# Reshaping a minibinder's interface with bacteriohemerythrin

The starting design was a 65-residue minibinder whose two helices and N-terminal loop lay across a helical face of bacteriohemerythrin from Fundidesulfovibrio.

Target sequence: MEKDAPDWTPGLAMGDPDIDEQHRMLFQMIRELDARMAGGEHRQAVLDALQGMLAYAATHFEDEEVLMEDAGWEGLARHEGLHAEFLWRAGGYESRVREDSATASREVLDYLLRWLVEHIHVEDRSFFQRA

Starting binder sequence: SLFHRHLTRRERRRVERYAAKLAARIPQWREELKTASGARRAFLLGRIFHYGRAHDYHMDLLANS

Computed backbone of the complex, before any changes:
């Protein structure tokens, strides 16, 4: 990210207290990962933060999908696809960092983190604020 | 690091809940995989892979707390 990663604010609340706590935690993890990259921390410390964020994101995605399934929401299949795409792309990035690949650029990470933030802001809102 | 410090009681309960959810769900996806094909099979393989890693991560936190 060209600037500090965005923080969670009350304006992003979806109205489900568990989901809102999870969103706050994800934003904190995104900020920590971004700070480790900007600070030039050792590759393993970056990998640790990335793995933790992905594990938490997967858990969060499961909680959302359960809510969407229970509601019979017609957007569930598309939303599951977005979650799967993120995990595949971020997992691929993690592998490139582990291999010390030149293609594990900061710009690719910034794209992935912005994608996740936008997903929370826009795509999750489609469910939680559906008419 | 951010994710390896000593867990509070509340944090430990949350991590236990996440690990338990994944432990219950992964076998269901493995069972469905036995008859899945095409795009559904590819989706289930990815889910088992990524969520299996998430499960292992949470279990490691519990073991090290």
């Amino acid at each position: 990210m060209e600037k500090d990663a965005p923080d969670w604010t009350p304006g992003l609340a979806m109205g489900d207290p568990d989901i809102d706590e999870q969103h706050r935690m994800l934003f904190q993890m995104i900020r920590e990962l971004d700070a480790r990259m900007a600070g030039g921390e050792h590759r393993q410390a970056v990998l640790d933060a990335l793995q933790g964020m992905l594990a938490y994101a997967a858990t969060h995605f499961e909680d959302e999908e359960v809510l969407m399934e229970d509601a019979g929401w017609e957007g569930l299949a598309r939303h599951e696809g977005l979650h799967a795409e993120f995990l595949w792309r971020a997992g691929g990035y993690e592998s490139r960092v582990r291999e010390d690949s030149a293609t594990a650029s900061r710009e690719v990470l910034d794209y992935l983190l912005r994608w996740l933030v936008e997903h929370i802001h826009v795509e999750d809102r489609s469910f939680f604020q559906r008419a | 690091s951010l994710f390896h410090r000593h867990l509070t009681r509340r944090e430990r309960r949350r991590v236990e809940r996440y690990a338990a959810k994944l432990a219950a769900r992964i076998p269901q996806w493995r069972e469905e995989l036995k008859t899945a094909s095409g795009a559904r099979r590819a989706f289930l393989l990815g889910r088992i892979f990524h969520y299996g890693r998430a499960h292992d991560y949470h279990m490691d936190l519990l073991a090290n707390s």

Every structure and binding effect described here came from computation, and none was measured.

In the binder's loop, L2 and F3 rested against target M29. The first helix placed Y18 on target Y56 and T59, and formed salt bridges from R10 and R14 to target E21, from K21 to target D63, and from R25 to target E62. The second helix laid H50, Y51, A54 and Y57 over a largely nonpolar surface that included target A55, A58, L87 and W88, while R47 and R53 paired with target E65 and E94, respectively.

Each round made one or two swaps in the parent sequence, meaning the best binder design up to that point, and was judged against it.

## The second helix and the N-terminal loop

Round 1 introduced F43Y/R47Q, which underperformed by a wide margin in silico. Binder F43 had leaned on target E80 and A84, and R47 had formed a salt bridge with target E65. Tyrosine added a polar hydroxyl to the ring, while glutamine removed the charge needed for the bridge. The variant could not be placed reliably on the target, so its new contacts were unknown.

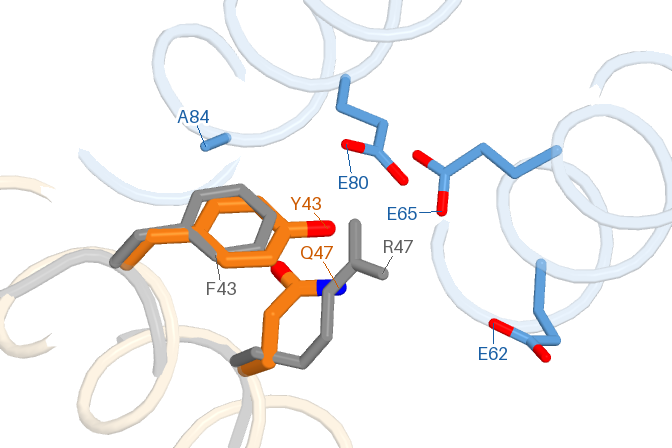
F43Y/R47Q overlaid on the parent's pose, with old side chains in gray, new ones in orange, and target E62, E65, E80 and A84 in blue. The close-ups each come from a single predicted structure, whose polar contacts are dashed; the description keeps to bonds found in a majority of the models.

In round 2, R47L alone produced a large predicted loss. Leucine could offer target E65 neither a charge nor a side-chain hydrogen bond, and again no trustworthy pose emerged. Since both replacements had neutralized position 47, the likely lesson was that this acidic patch needed a long, positive side chain opposite it.

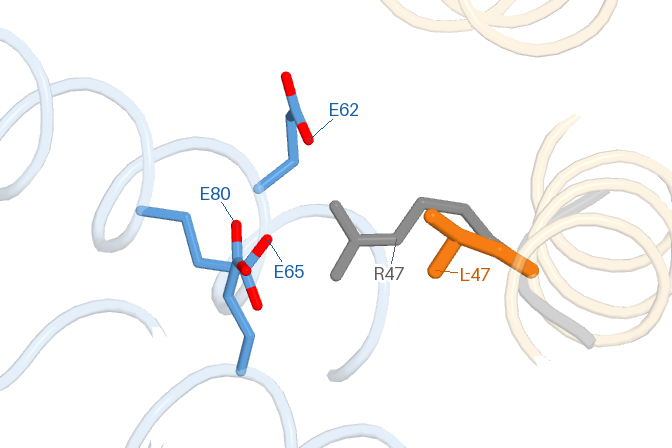
R47L superimposed on the parent's pose, near target E62, E65 and E80.

The pair F3E/R53A, in round 3, was computed to be strongly unfavorable. Binder F3 had covered target M29, A49 and G52, a nonpolar patch poorly suited to a carboxylate. R53A removed a salt bridge to target E94, though it also removed a positive charge from beside target R98. The binding geometry was uncertain, and either swap could have been responsible.

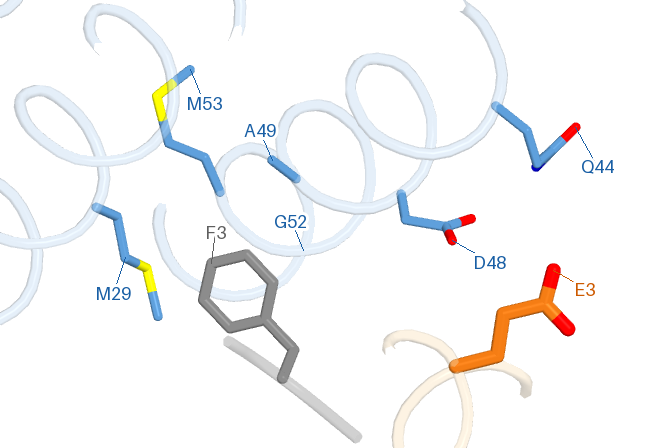
F3E laid onto the parent's pose, with target M29, D48, A49 and G52.

Round 4 tested H50N, which was predicted to diminish binding. The histidine had pressed against target L87 and W88 and hydrogen-bonded to the L87 backbone. Asparagine still touched L87 but lost both W88 and the hydrogen bond, suggesting that the small amide covered this surface less well than the ring. Elsewhere, binder R47 gained a salt bridge to target E80, and R10 lost its bridge to target E21.

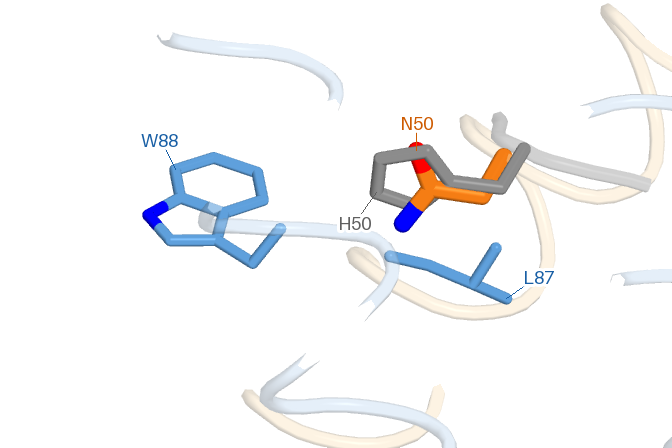
H50N beside target L87 and W88.

A large predicted loss followed F3I/R25Y in round 5. The swaps put a branched side chain where a flat ring had met target M29, A49 and G52, and removed the charge that had paired with target E62. With no dependable model of the complex, the two effects could not be separated. The starting design remained the parent sequence.

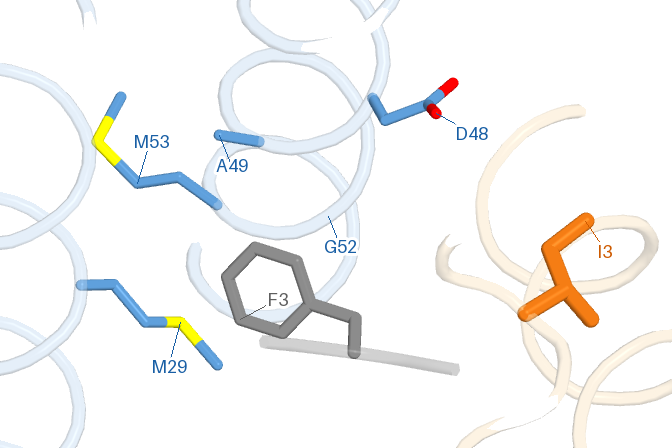
F3I overlaid on the parent's pose, facing target M29, A49 and G52.

In round 6, Y51L far outperformed the parent sequence in silico. Leucine kept the tyrosine's packing against target A58 and E62 but gave up target L87. New contacts appeared elsewhere: binder W29 hydrogen-bonded to target E62, R40 formed a salt bridge with target E80, and R14 met target M25. The smaller side chain may have let its neighbors, including the bulky W29, settle more favorably. Y51L was carried forward.

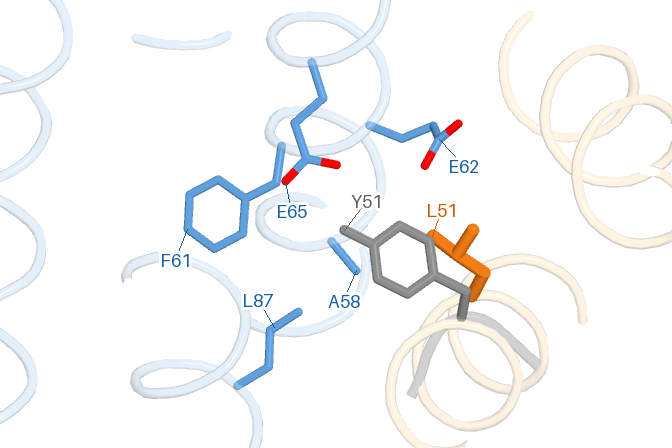
Y51L among target A58, F61, E62, E65 and L87.

Round 7 added R40E/A54I, a combination predicted to diminish binding sharply. R40E turned the partner of target E80 into a like charge, and A54I put a bulky branch where a methyl group had fitted against target A55. Repulsion and crowding were both plausible causes, but the variant had no reliable pose in which to check them.

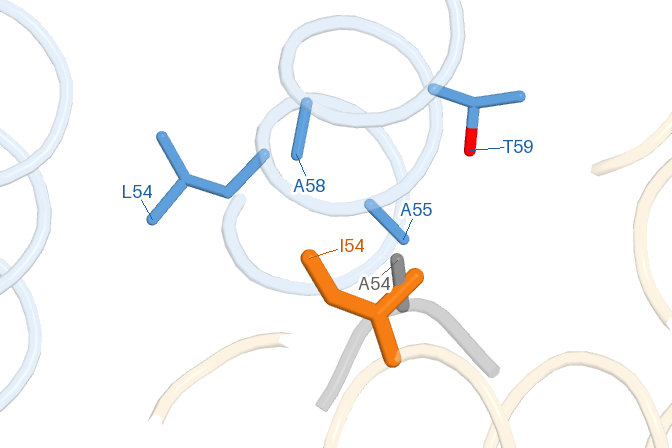
A54I superimposed on the parent's pose, against target L54, A55, A58 and T59.

## The first helix and its acidic partners

L22G/R25M underperformed heavily in silico in round 8. Binder L22 had only grazed target T59, whereas R25 had lain against target E62 and formed a salt bridge with it. Neither replacement held a steady contact. Binder K21 picked up a bridge to target E62 and H58 packed against target T59, but F3, R14 and W29 each lost an interaction. The missing charge may have mattered, as may glycine's tendency to destabilize a helix.

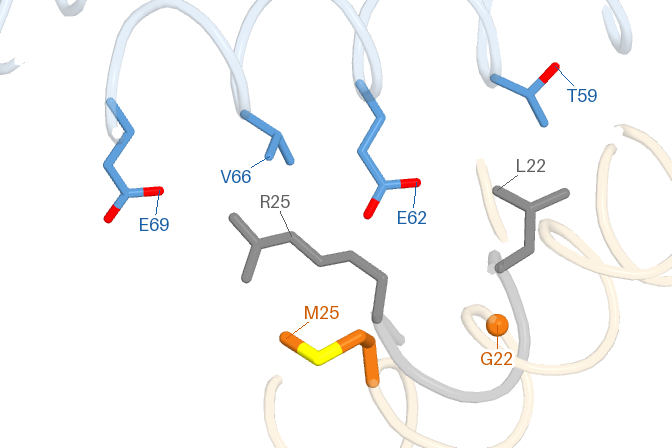
L22G/R25M with target T59, E62, V66 and E69.

Round 9, Y18W, left predicted binding essentially unchanged. Tryptophan preserved the packing on target Y56 and T59 and extended to target M25. The additional contact brought no evident benefit, and the parent sequence kept its tyrosine.

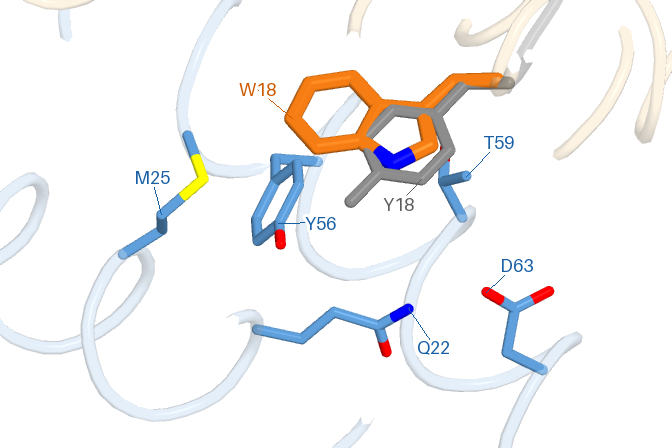
Y18W near target M25, Y56 and T59.

R10Y was computed to be roughly neutral in round 10. In the parent sequence, R10 made only glancing contact with target E21, and the tyrosine formed a hydrogen bond to that residue. This position apparently contributed little either way, and the swap was not retained.

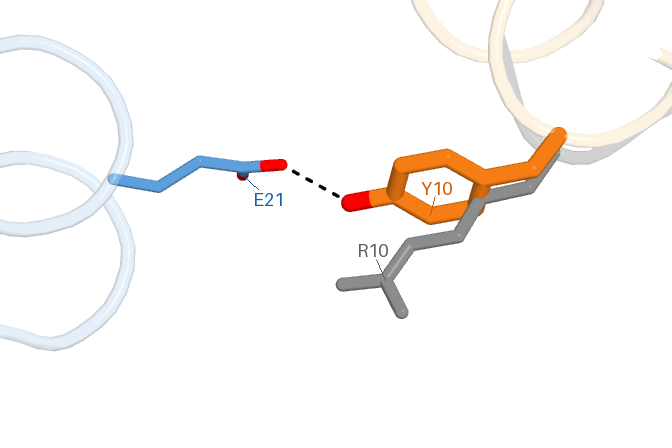
R10Y opposite target E21.

Round 11 combined K21G/R40N, for a large predicted loss. The swaps removed the charges behind the salt bridges from binder K21 to target D63 and from R40 to target E80, and no convincing bound arrangement was found. This fitted a need for positive charge along the acidic surface, although a glycine within the helix offered another explanation.

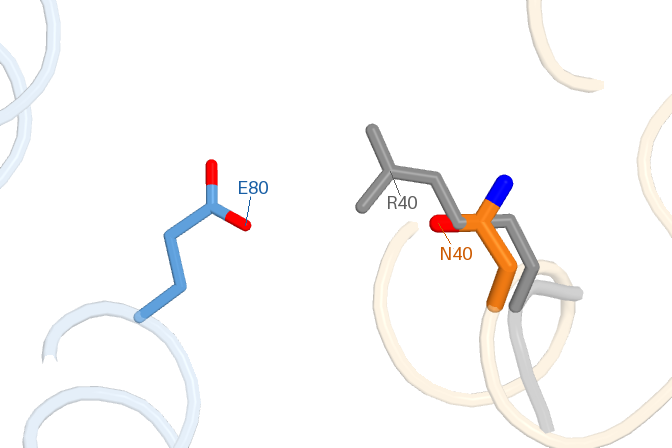
R40N laid onto the parent's pose, beside target E80.

## The central surface around target A55, T59 and E62

In round 12, L51A/A54N was computed to be highly unfavorable. Alanine had less reach than the leucine that had touched target A58 and E62, while asparagine brought a larger, polar group to the close contact with target A55. Lost packing or an awkwardly buried amide could have explained the result, but the pose was too uncertain to tell.

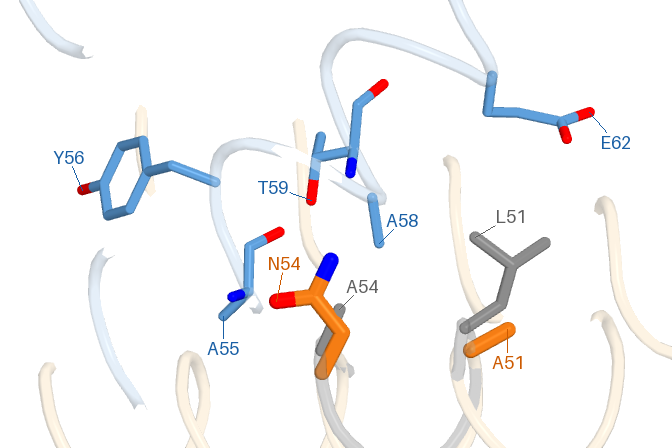
L51A/A54N overlaid on the parent's pose, with target A55, A58, T59 and E62.

The round 13 variant, L22S/H50I, greatly underperformed in silico. Serine lost the faint contact with target T59. Isoleucine, like asparagine before it, kept target L87 but lost W88 and the backbone hydrogen bond. Binder W29, R47 and L51 also each lost an interaction with target E62, and new contacts from R47 to the target E80 backbone and from H58 to target A55 did not compensate. Neither swap could be singled out.

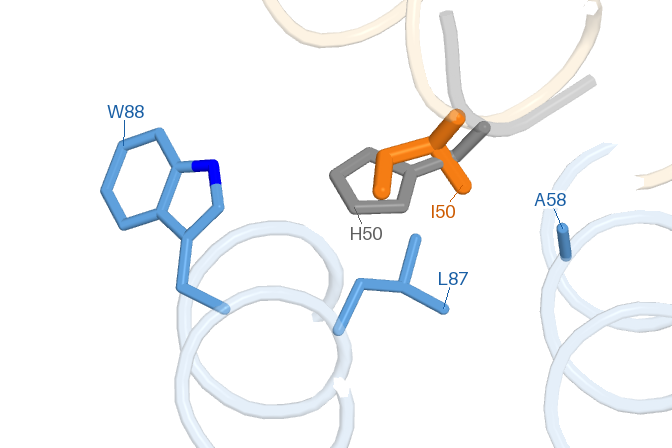
H50I next to target A58, L87 and W88.

Round 14 made the single swap L22M, and it was predicted to diminish binding severely. Methionine brushed target T59 just as leucine had, so the local contacts did not explain the drop. Farther away, hydrogen bonds disappeared between binder H50 and the target L87 backbone, and between binder H58 and target T59. One inference, consistent with the glycine and serine variants, was that L22 helped hold the binder's helices in position.

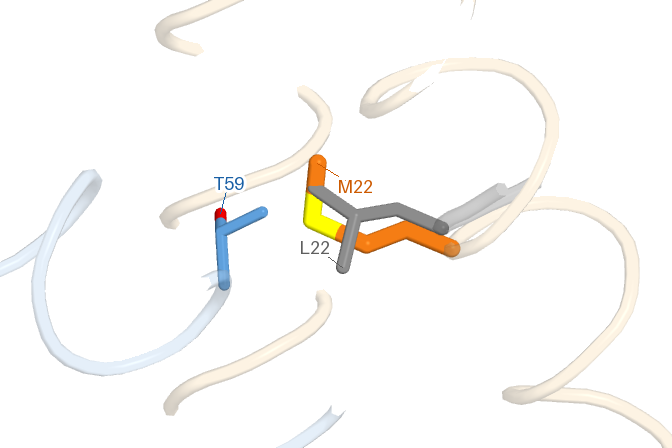
L22M close to target T59.

H58Y gave a predicted gain in round 15. The histidine had hydrogen-bonded to target T59. Tyrosine kept a bond to that residue, packed against target A55 and added a hydrogen bond to the A55 backbone. Its longer ring and terminal hydroxyl probably suited a surface where small side chains left the backbone accessible. Meanwhile, binder F3 shifted from target E32 and A49 onto Y56. H58Y joined Y51L in the parent sequence.

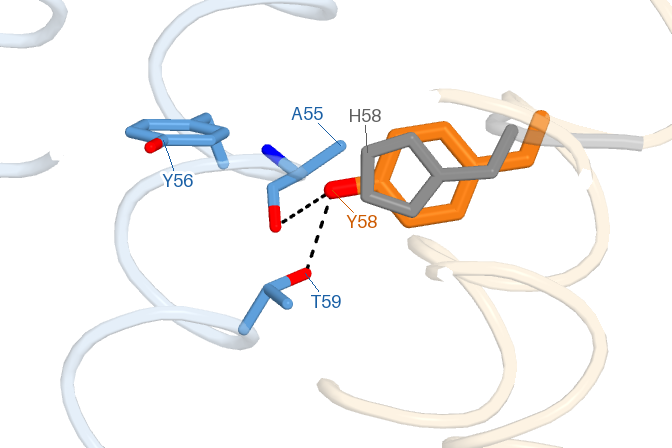
H58Y alongside target A55, Y56 and T59.

Round 16 brought W29Y/L51Y, which was predicted to boost binding. Binder W29 had packed against target E62 and hydrogen-bonded to it, whereas Y29 only skimmed target E62 and E65. The restored Y51 kept the packing on target A58 and E62 and now supplied a hydrogen bond to E62 itself. Binder K21 gained packing on that glutamate, while R47 lost a salt bridge to it.

Both swaps were kept, undoing the swap from round 6. Tyrosine at 51 may have fitted better once position 29 was smaller, or once Y58 was present, but no variant separated these possibilities. The value of a side chain appeared to depend on its neighbors.

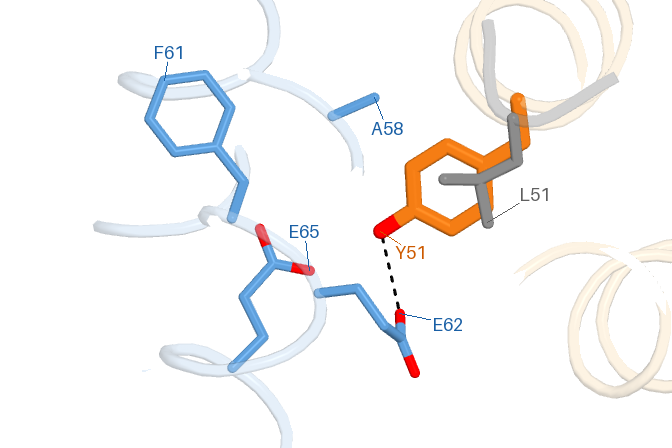
L51Y among target A58, F61, E62 and E65.

## The loop and first helix around target Y56 and D63

In round 17, F3V performed about as well as the parent sequence in silico. Phenylalanine had covered target M29, G52 and Y56, while valine scarcely reached M29 and G52. Binder L22 gained packing on target E62. The loop's aromatic ring seemed dispensable in this background, though the swap was not adopted.

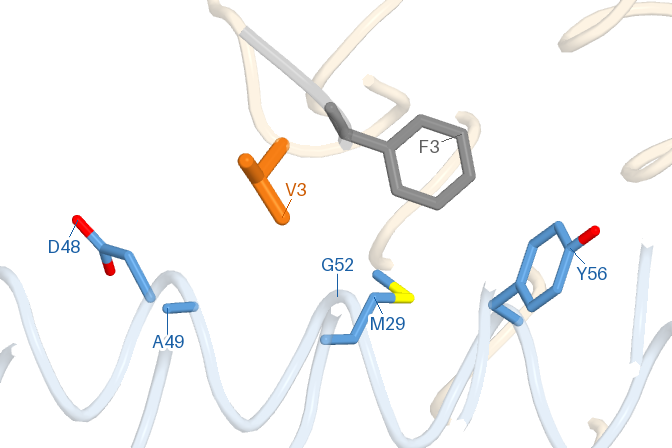
F3V facing target M29, G52 and Y56.

Neither a predicted gain nor a loss came from L2I/Y18F in round 18. Binder L2 had rested on target M25, M29 and Y56, and isoleucine made no lasting contact. F18 preserved the packing on target Y56 and T59, suggesting that the ring mattered more than the hydroxyl. The parent sequence stayed as it was.

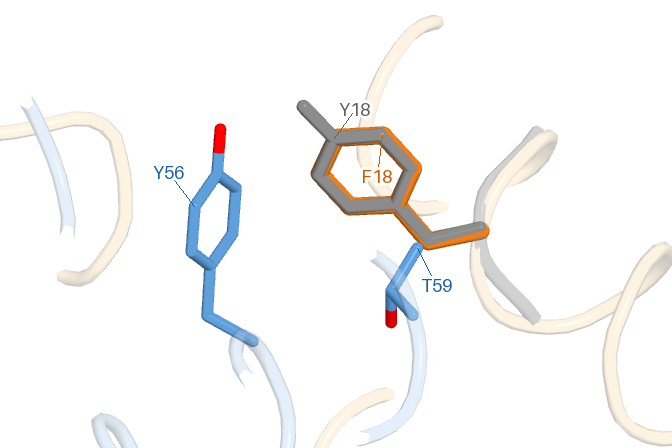
Y18F against target Y56 and T59.

Round 19 tested H6P/K21R, which was computed to be about neutral. Neither histidine nor proline at binder position 6 engaged the target steadily. Arginine kept the salt bridge to target D63 without lysine's packing on target E62 and D63, and binder F3 slipped off target M29 and Y56. Preserving the charge appeared to be enough at position 21. These swaps were not carried forward.

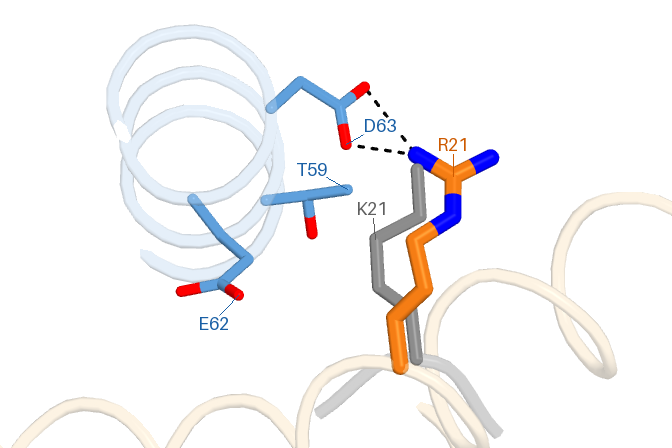
K21R near target T59, E62 and D63.

## The interface as a whole

The best design was the one from round 16, which far outperformed the starting design in silico. Because position 51 had returned to tyrosine, its only net changes were W29Y/H58Y, and its interface was modelled with confidence.

Final binder sequence: SLFHRHLTRRERRRVERYAAKLAARIPQYREELKTASGARRAFLLGRIFHYGRAHDYYMDLLANS

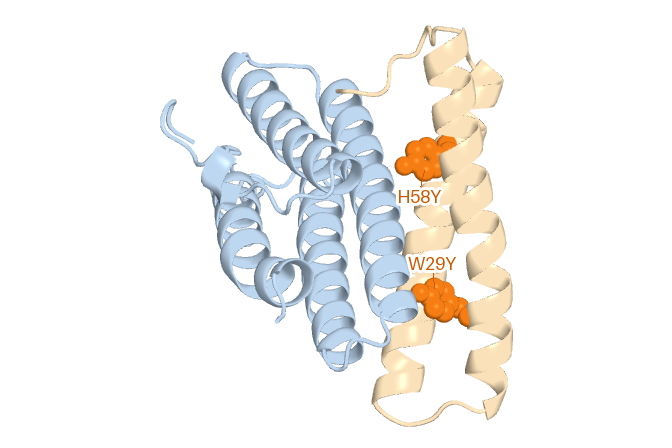
The whole final complex, with the target in pale blue, the binder in pale orange, and the side chains changed by W29Y/H58Y as orange spheres.

At the center of the interface, the predictions favored side chains that combined close packing with hydrogen bonding. Binder Y58 bonded to target T59 and the backbone of A55 and Y56, while Y51 covered target A58 and bonded to E62. Leucine was preferred at 51 when W29 and H58 were present, so these positions were best judged together. Histidine was favored at binder position 50, where it spanned target L87 and W88, although its backbone hydrogen bond was absent from the best design. Alanine remained the safest choice at 54, where larger residues were tried only in pairs of swaps.

Around that center, the predictions favored positive charges facing the target's acids: binder K21 or an arginine for target D63, R25 for target E62 and E69, R40 for target E80, and R47 for target E65. Of these, only R47 was tested by a single swap. Binder position 18 accepted each aromatic ring tried, and position 10 and the loop tolerated some variation in later parents.

The changes to avoid, by these predictions, were neutralizing or reversing those four charges, putting glycine in the first helix, giving up the ring at position 50, and replacing L22, which appeared important despite hardly touching the target.